A nanobody against a Pseudomonas DUF3077 domain-containing protein

A phenylalanine stood on the helical face of our target, a DUF3077 domain-containing protein from Pseudomonas, with aliphatic side chains on one side and a cluster of charges on the other. Every structure and outcome you will meet here was computed, and none was measured in an experiment.

The target sequence was: MDRYEPVNKSGITNAPTEELIKSMSQVAATLRSSFTLLLSAAVRLAEAGQDEEASGLVKLAKVIEDAEDTMRIHTKDASEGKIVKLNLH

The starting nanobody, numbered sequentially rather than by an antibody scheme, was: QVQLVESGGGLVQAGGSLRLSCAASERISSFWAMGWFRQAPGKEREFVAAIFGRRAVTDYADSVKGRFTISRDNNKNTISLQMNSLKPEDTAVYYCAADNKLDFSRRDEKYDHWGQGTQVTVSS

Predicted complex (target, then binder):
């Protein structure tokens, strides 16, 4: 039976939780890149006179922004020890 | 009613710098986009820069990219435009604008709220 390690030797996180933090941070970064690309595409569509399509991308970008915010809140909570991943068998 | 008030305009020598500020009567975080437009005498109003969403993604007109920087300060409830390496063609009235309808915002007809403008004059 593996020992329960809720925090690392600094007292904040354990190794499974460190991997979770890394994974959530990577997802948040992907969402940030997607947000930026959607806005860039919306600008180009509006410049080409495709206002309805541009507006649709802006609305999608807002949804992506909300998803990134949620992920970064969870990442912060895990880094502060409020969320932990356990080594259970 | 939303009120936007620009400040920081004035007369400056070519190559100089100015910083414009725009204060809002509501929390600026409630706007999807805020930005700056400018209008030179005898010309149509043109897009300068905008800042979008809570992540502060920025967009700049090609004519100002690399020289101007838009920023947002949620604590002071302002947006700012740092204008460096100013040229005589930057001479214009600068307007602050805001959009809260989740619409595209390079086009001036998409902005719902406008300031009165501040004059920037760049002498050669």

That phenylalanine was the target's Phe35, and the binder's Trp32 and Val57 lay against it. The binder's Arg54 and Arg55, in CDR2, met the acidic cluster, while CDR3 reached toward the target's Val43, Glu47 and Asp51. Substitutions were made in the binder, and each mutant was compared with the parent sequence, meaning the best design so far.

With Arg55Tyr, the binder was predicted to grip more loosely than the parent sequence. The arginine had formed salt bridges with the target's Glu68 and Asp69, despite lying near its Arg32 and Arg72. The mutant could not be placed reliably, perhaps because neutral tyrosine cannot replace those ion pairs.

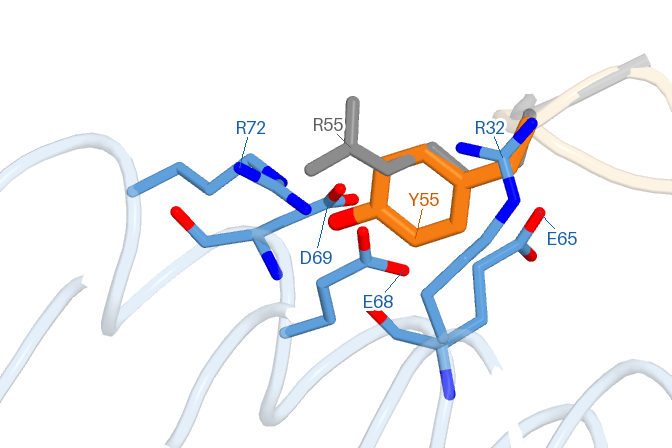
Arg55Tyr laid onto the parent's pose near the target's Arg32, Glu68 and Asp69, with the old side chain gray, the new one orange and target residues blue. Each close-up shows one of several predicted models, with close polar atoms joined by dashes; the description keeps to bonds found in a majority of the models.

Predicted binding after Gly53His, in CDR2, was worse. The glycine had only grazed the target's Glu65, and the mutant's position was uncertain. A ring may have crowded the loop or altered a backbone shape that glycine allowed.

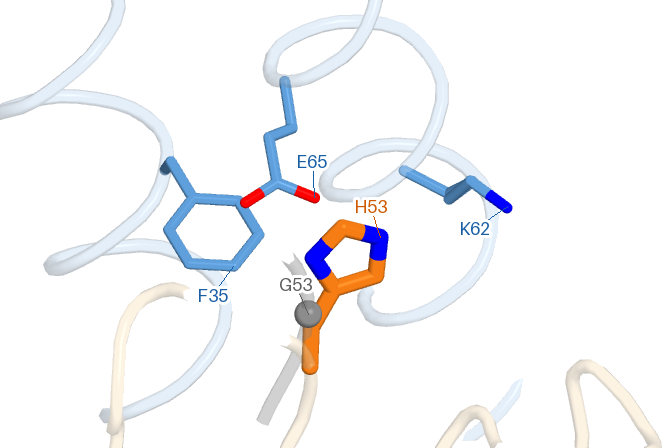
Gly53His with the target's Phe35, Lys62 and Glu65.

When it came to Phe52Met/Gly53His, modelled binding fell. The binder's Phe52 had just brushed the target's Leu39, and no dependable complex emerged. Since the histidine had been unfavorable alone, this said little about methionine.

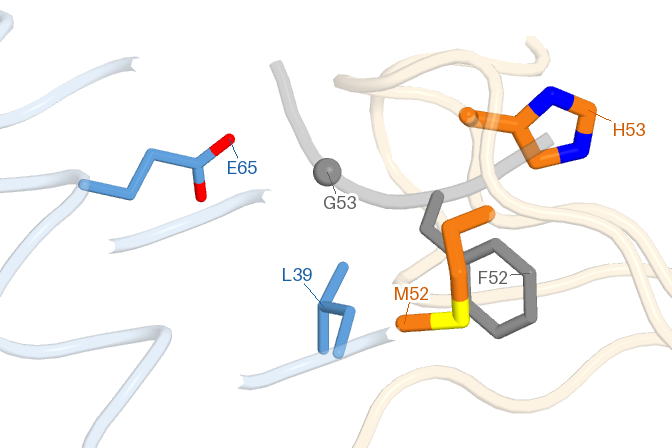
Phe52Met/Gly53His with the target's Leu39 and Glu65.

The computed effect of Phe52Val was neutral. Valine settled against the target's Leu39, and the binder's Arg55 gained contact with the target's Glu65. A smaller hydrophobic residue was evidently tolerated, but we kept the parent sequence.

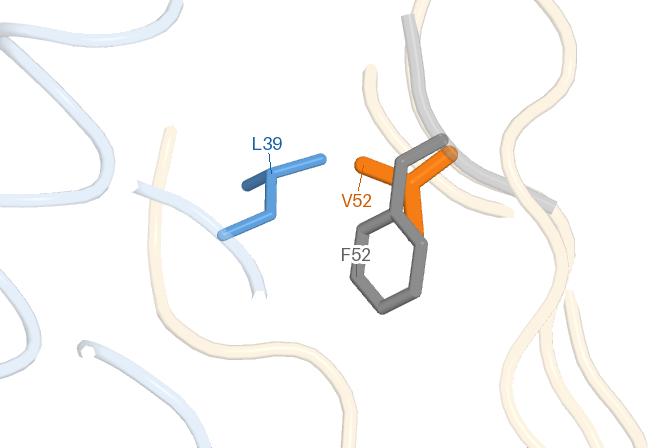
Phe52Val beside the target's Leu39.

With Arg55Trp/Arg106Asn, the binder was expected to bind less well. These substitutions removed the charges that had paired with the target's Glu68 and Asp69 in CDR2 and with its Glu47 in CDR3. The pose became uncertain, and either loss could have contributed.

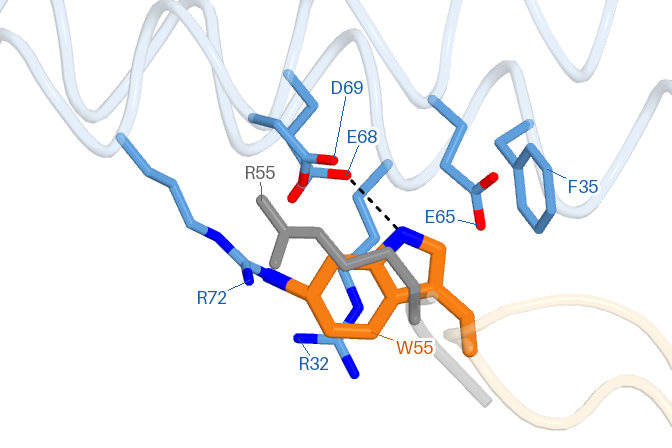
Arg55Trp amid the target's Arg32, Glu68, Asp69 and Arg72.

Once Arg55Asn/Asp103His was made, the predicted grip loosened. The binder's Asp103 had only skimmed the target's Ser55 and Val58, so the arginine's salt bridges were the likelier loss, though there was no trustworthy pose to inspect.

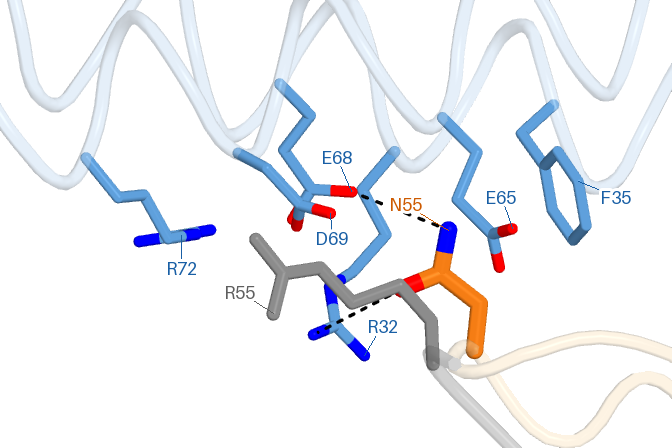
Arg55Asn near the target's Glu65, Glu68 and Asp69.

Modelled binding after Arg55Asn alone was worse than that of the parent sequence, again without a settled pose. Neither an aromatic ring nor a small amide had replaced this arginine, suggesting that its charge and reach mattered.

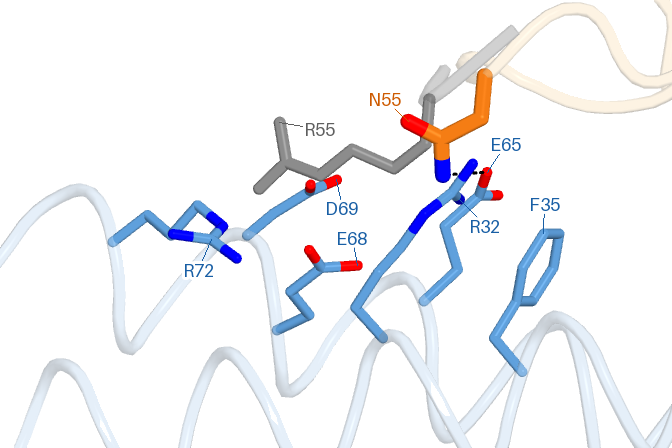
Arg55Asn with the target's Arg32, Glu68, Asp69 and Arg72.

As for Val57Asn, computed binding declined. The valine had rested on the target's Phe35 and Leu39, and the mutant found no convincing placement. Those greasy side chains would offer an amide no hydrogen bonds in return for shedding water.

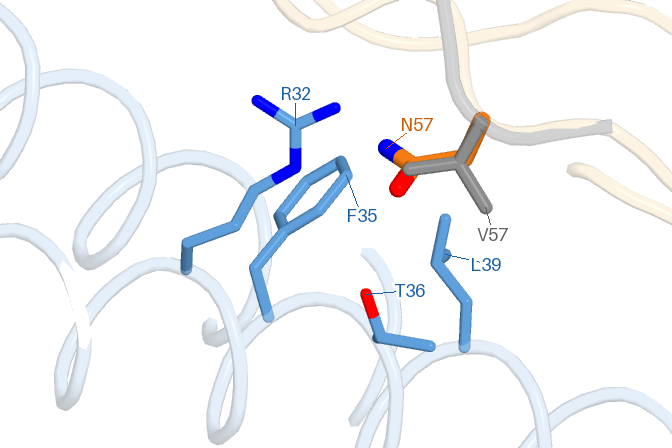
Val57Asn laid onto the parent's pose beside the target's Phe35 and Leu39.

The predicted effect of Phe104Met/Arg106His was negative. In CDR3, the ring had covered the target's Val43 and Ala46, and the arginine had paired with its Glu47. Methionine is floppier and histidine mostly uncharged, but the unreliable pose left the cause open.

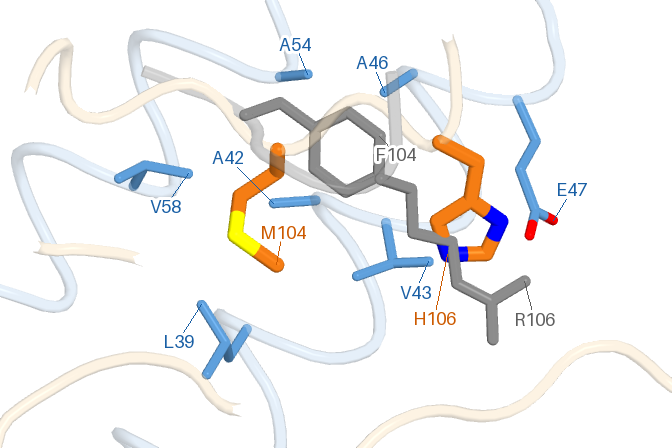
Phe104Met/Arg106His near the target's Val43, Ala46 and Glu47.

With Val57Phe/Asp99Ile, the binder was expected to bind better. Phenylalanine kept valine's contacts with the target's Phe35 and Leu39 and spread onto Thr36 and Ser40. Position 99 made no lasting contact before or after. Wider coverage was a plausible explanation, although the isoleucine might have helped shape CDR3. This mutant became the parent sequence.

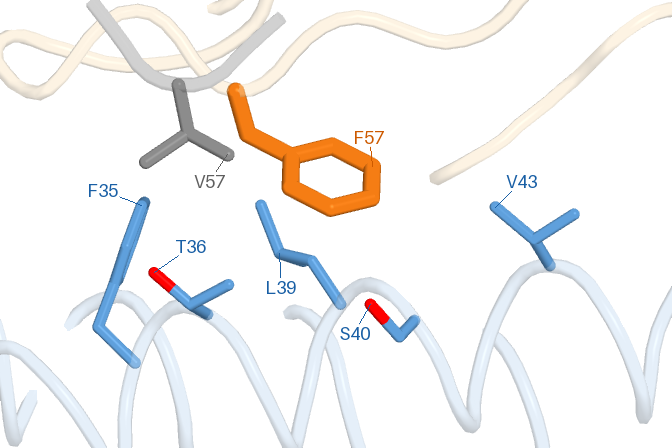
Val57Phe with the target's Phe35, Thr36, Leu39 and Ser40.

Once Asp103Gly/Phe104Tyr was made, the predicted grip tightened. Glycine gave up the hydrogen bond that aspartate was by then making to the target's Ser55, but Tyr104 formed a backbone hydrogen bond with that serine, keeping contact with Ala46 and leaving Val43. The binder's Phe52 took up Val43 and its Leu102 reached Val58, while its Trp32 lost Phe35 and Lys62. The loops seemed to have resettled, and both substitutions went forward with the credit undivided.

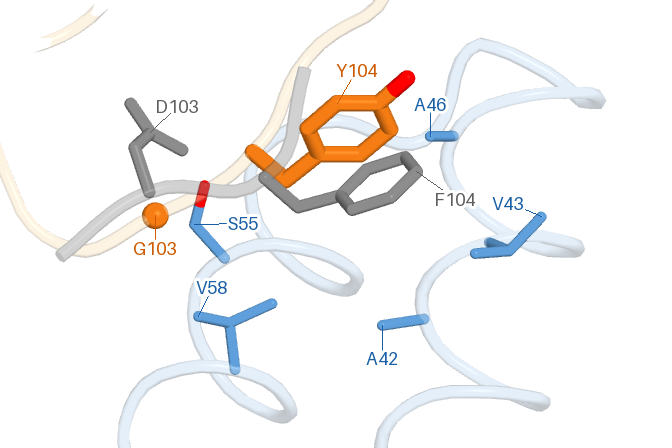
Asp103Gly/Phe104Tyr with the target's Val43, Ala46, Ser55 and Val58.

Modelled binding after Ala33Val, in CDR1, was far better. Alanine had made no steady contact, and valine merely grazed the target's Val58. Next door, however, the binder's Trp32 gained the target's Phe35, Leu39 and Ala61. Valine probably helped seat that ring, outweighing salt bridges lost between the binder's Arg55 and Arg107 and the target's Glu65 and Asp51. It joined the parent sequence.

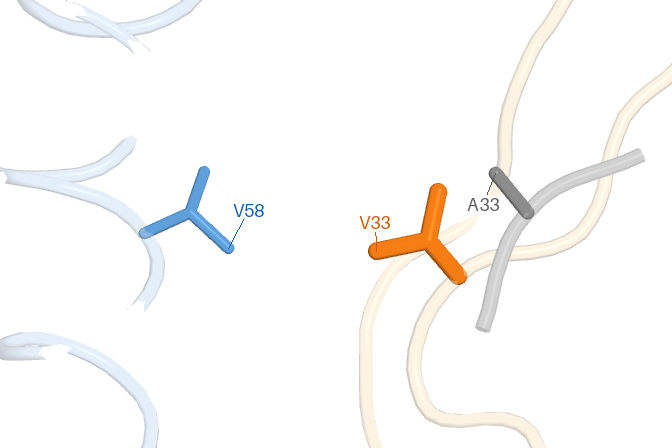
Ala33Val beside the target's Val58.

When it came to Leu102Ile/Ser105Arg, predicted binding dropped sharply. Isoleucine kept the target's Lys59 and Lys62 but lost Val58. Arginine traded serine's hydrogen bond to the target's Asp51 for a salt bridge, and the binder's Arg106 and Arg107 gained salt bridges too. Extra ion pairs evidently did not compensate.

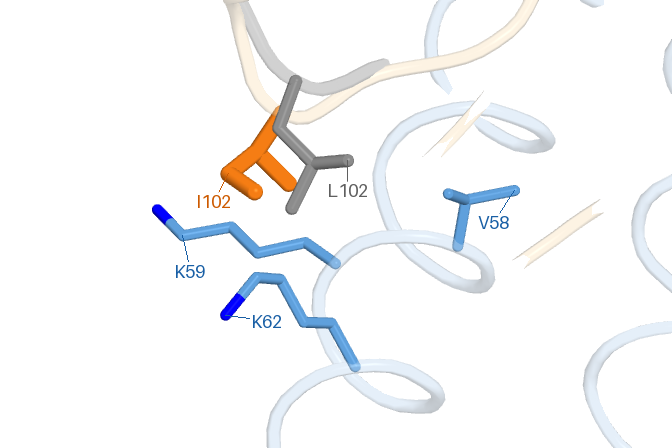
Leu102Ile with the target's Val58, Lys59 and Lys62.

The computed effect of Arg55Tyr/Leu102Gln was strongly negative. Tyrosine made hydrogen bonds to the target's Glu68 and Asp69 in place of salt bridges. Glutamine retained the target's Lys59 but lost Val58 and Lys62, and the binder's Phe57 slipped off Phe35. Both lost charge and lost hydrophobic contact could have contributed.

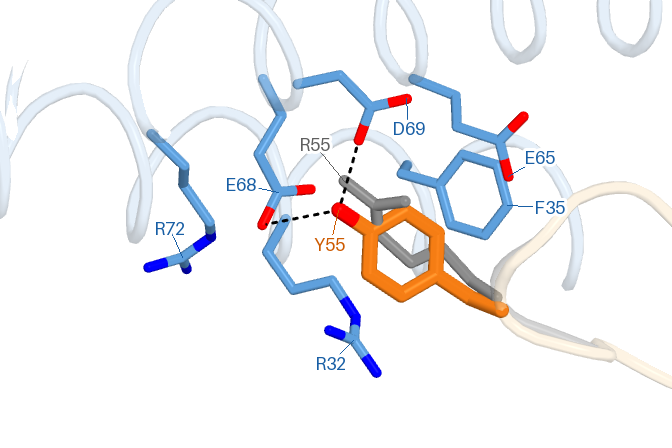
Arg55Tyr among the target's Arg32, Phe35, Glu68 and Asp69.

With Phe52Leu/Ser105Ala, the binder was expected to bind about the same. Leucine held the target's Leu39 but released Val58 and Val43, the latter picked up by the binder's Phe57 and Tyr104. Alanine stayed against the target's Asp51 without a hydrogen bond, so that bond appeared dispensable. The parent sequence remained.

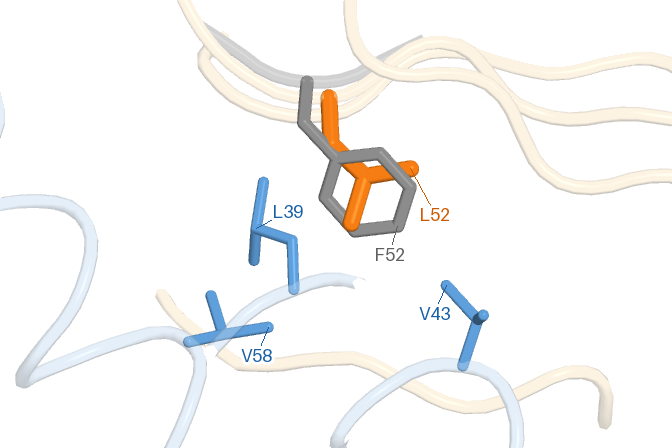
Phe52Leu with the target's Leu39, Val43 and Val58.

Once Ser105Arg was made alone, the predicted grip was far looser. Arginine again replaced the hydrogen bond to the target's Asp51 with a salt bridge, and the binder's Leu102 lost Val58 despite being unchanged. The bulky side chain probably displaced CDR3, and could by itself account for the earlier paired result.

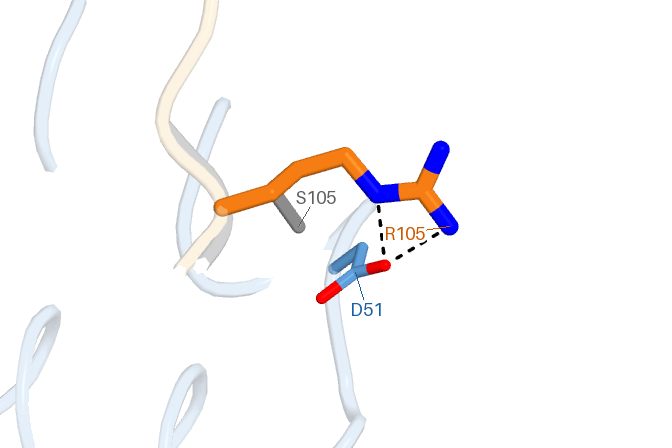
Ser105Arg beside the target's Asp51.

Modelled binding after Phe57Thr/Gly103Met was worse. Threonine kept the target's Leu39 but lost Phe35 and Ser40, while methionine leaned on its Ser55. The binder's Trp32 left Phe35, Leu39 and Val58, with its Phe31 only partly filling in. Either substitution might have unsettled this hydrophobic core.

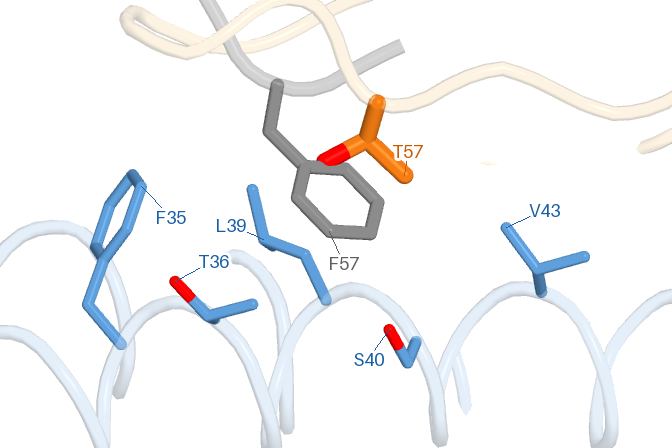
Phe57Thr with the target's Phe35, Leu39 and Ser40.

The best design overall therefore carried Ala33Val/Val57Phe/Asp99Ile/Asp103Gly/Phe104Tyr. It was predicted, with a confident interface, to bind far better than the starting nanobody.

Its sequence was: QVQLVESGGGLVQAGGSLRLSCAASERISSFWVMGWFRQAPGKEREFVAAIFGRRAFTDYADSVKGRFTISRDNNKNTISLQMNSLKPEDTAVYYCAAINKLGYSRRDEKYDHWGQGTQVTVSS

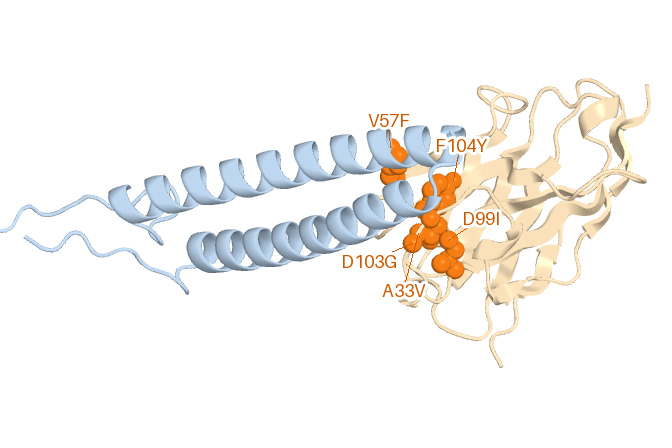
The final complex, with the target pale blue, the binder pale orange and side chains that differ from the start as orange spheres.

So what did this target want? The predictions favored hydrophobic cover over its Phe35, Leu39 and Val58, supplied by the binder's Trp32, apparently supported by Val33, along with an aromatic ring at 57 and leucine at 102. Position 52 accepted smaller hydrophobic residues. The target's acidic cluster of Glu65, Asp66, Glu68 and Asp69 was met by the binder's Arg54, which was never varied, and Arg55, for which no replacement held up.

Elsewhere in the binder, the predictions favored glycine at 53, Gly103 together with Tyr104, and a small residue at 105. They argued against removing the charge at 55, putting a polar side chain at 57, or adding bulk at 53 or 105, even where that bulk bought a new salt bridge.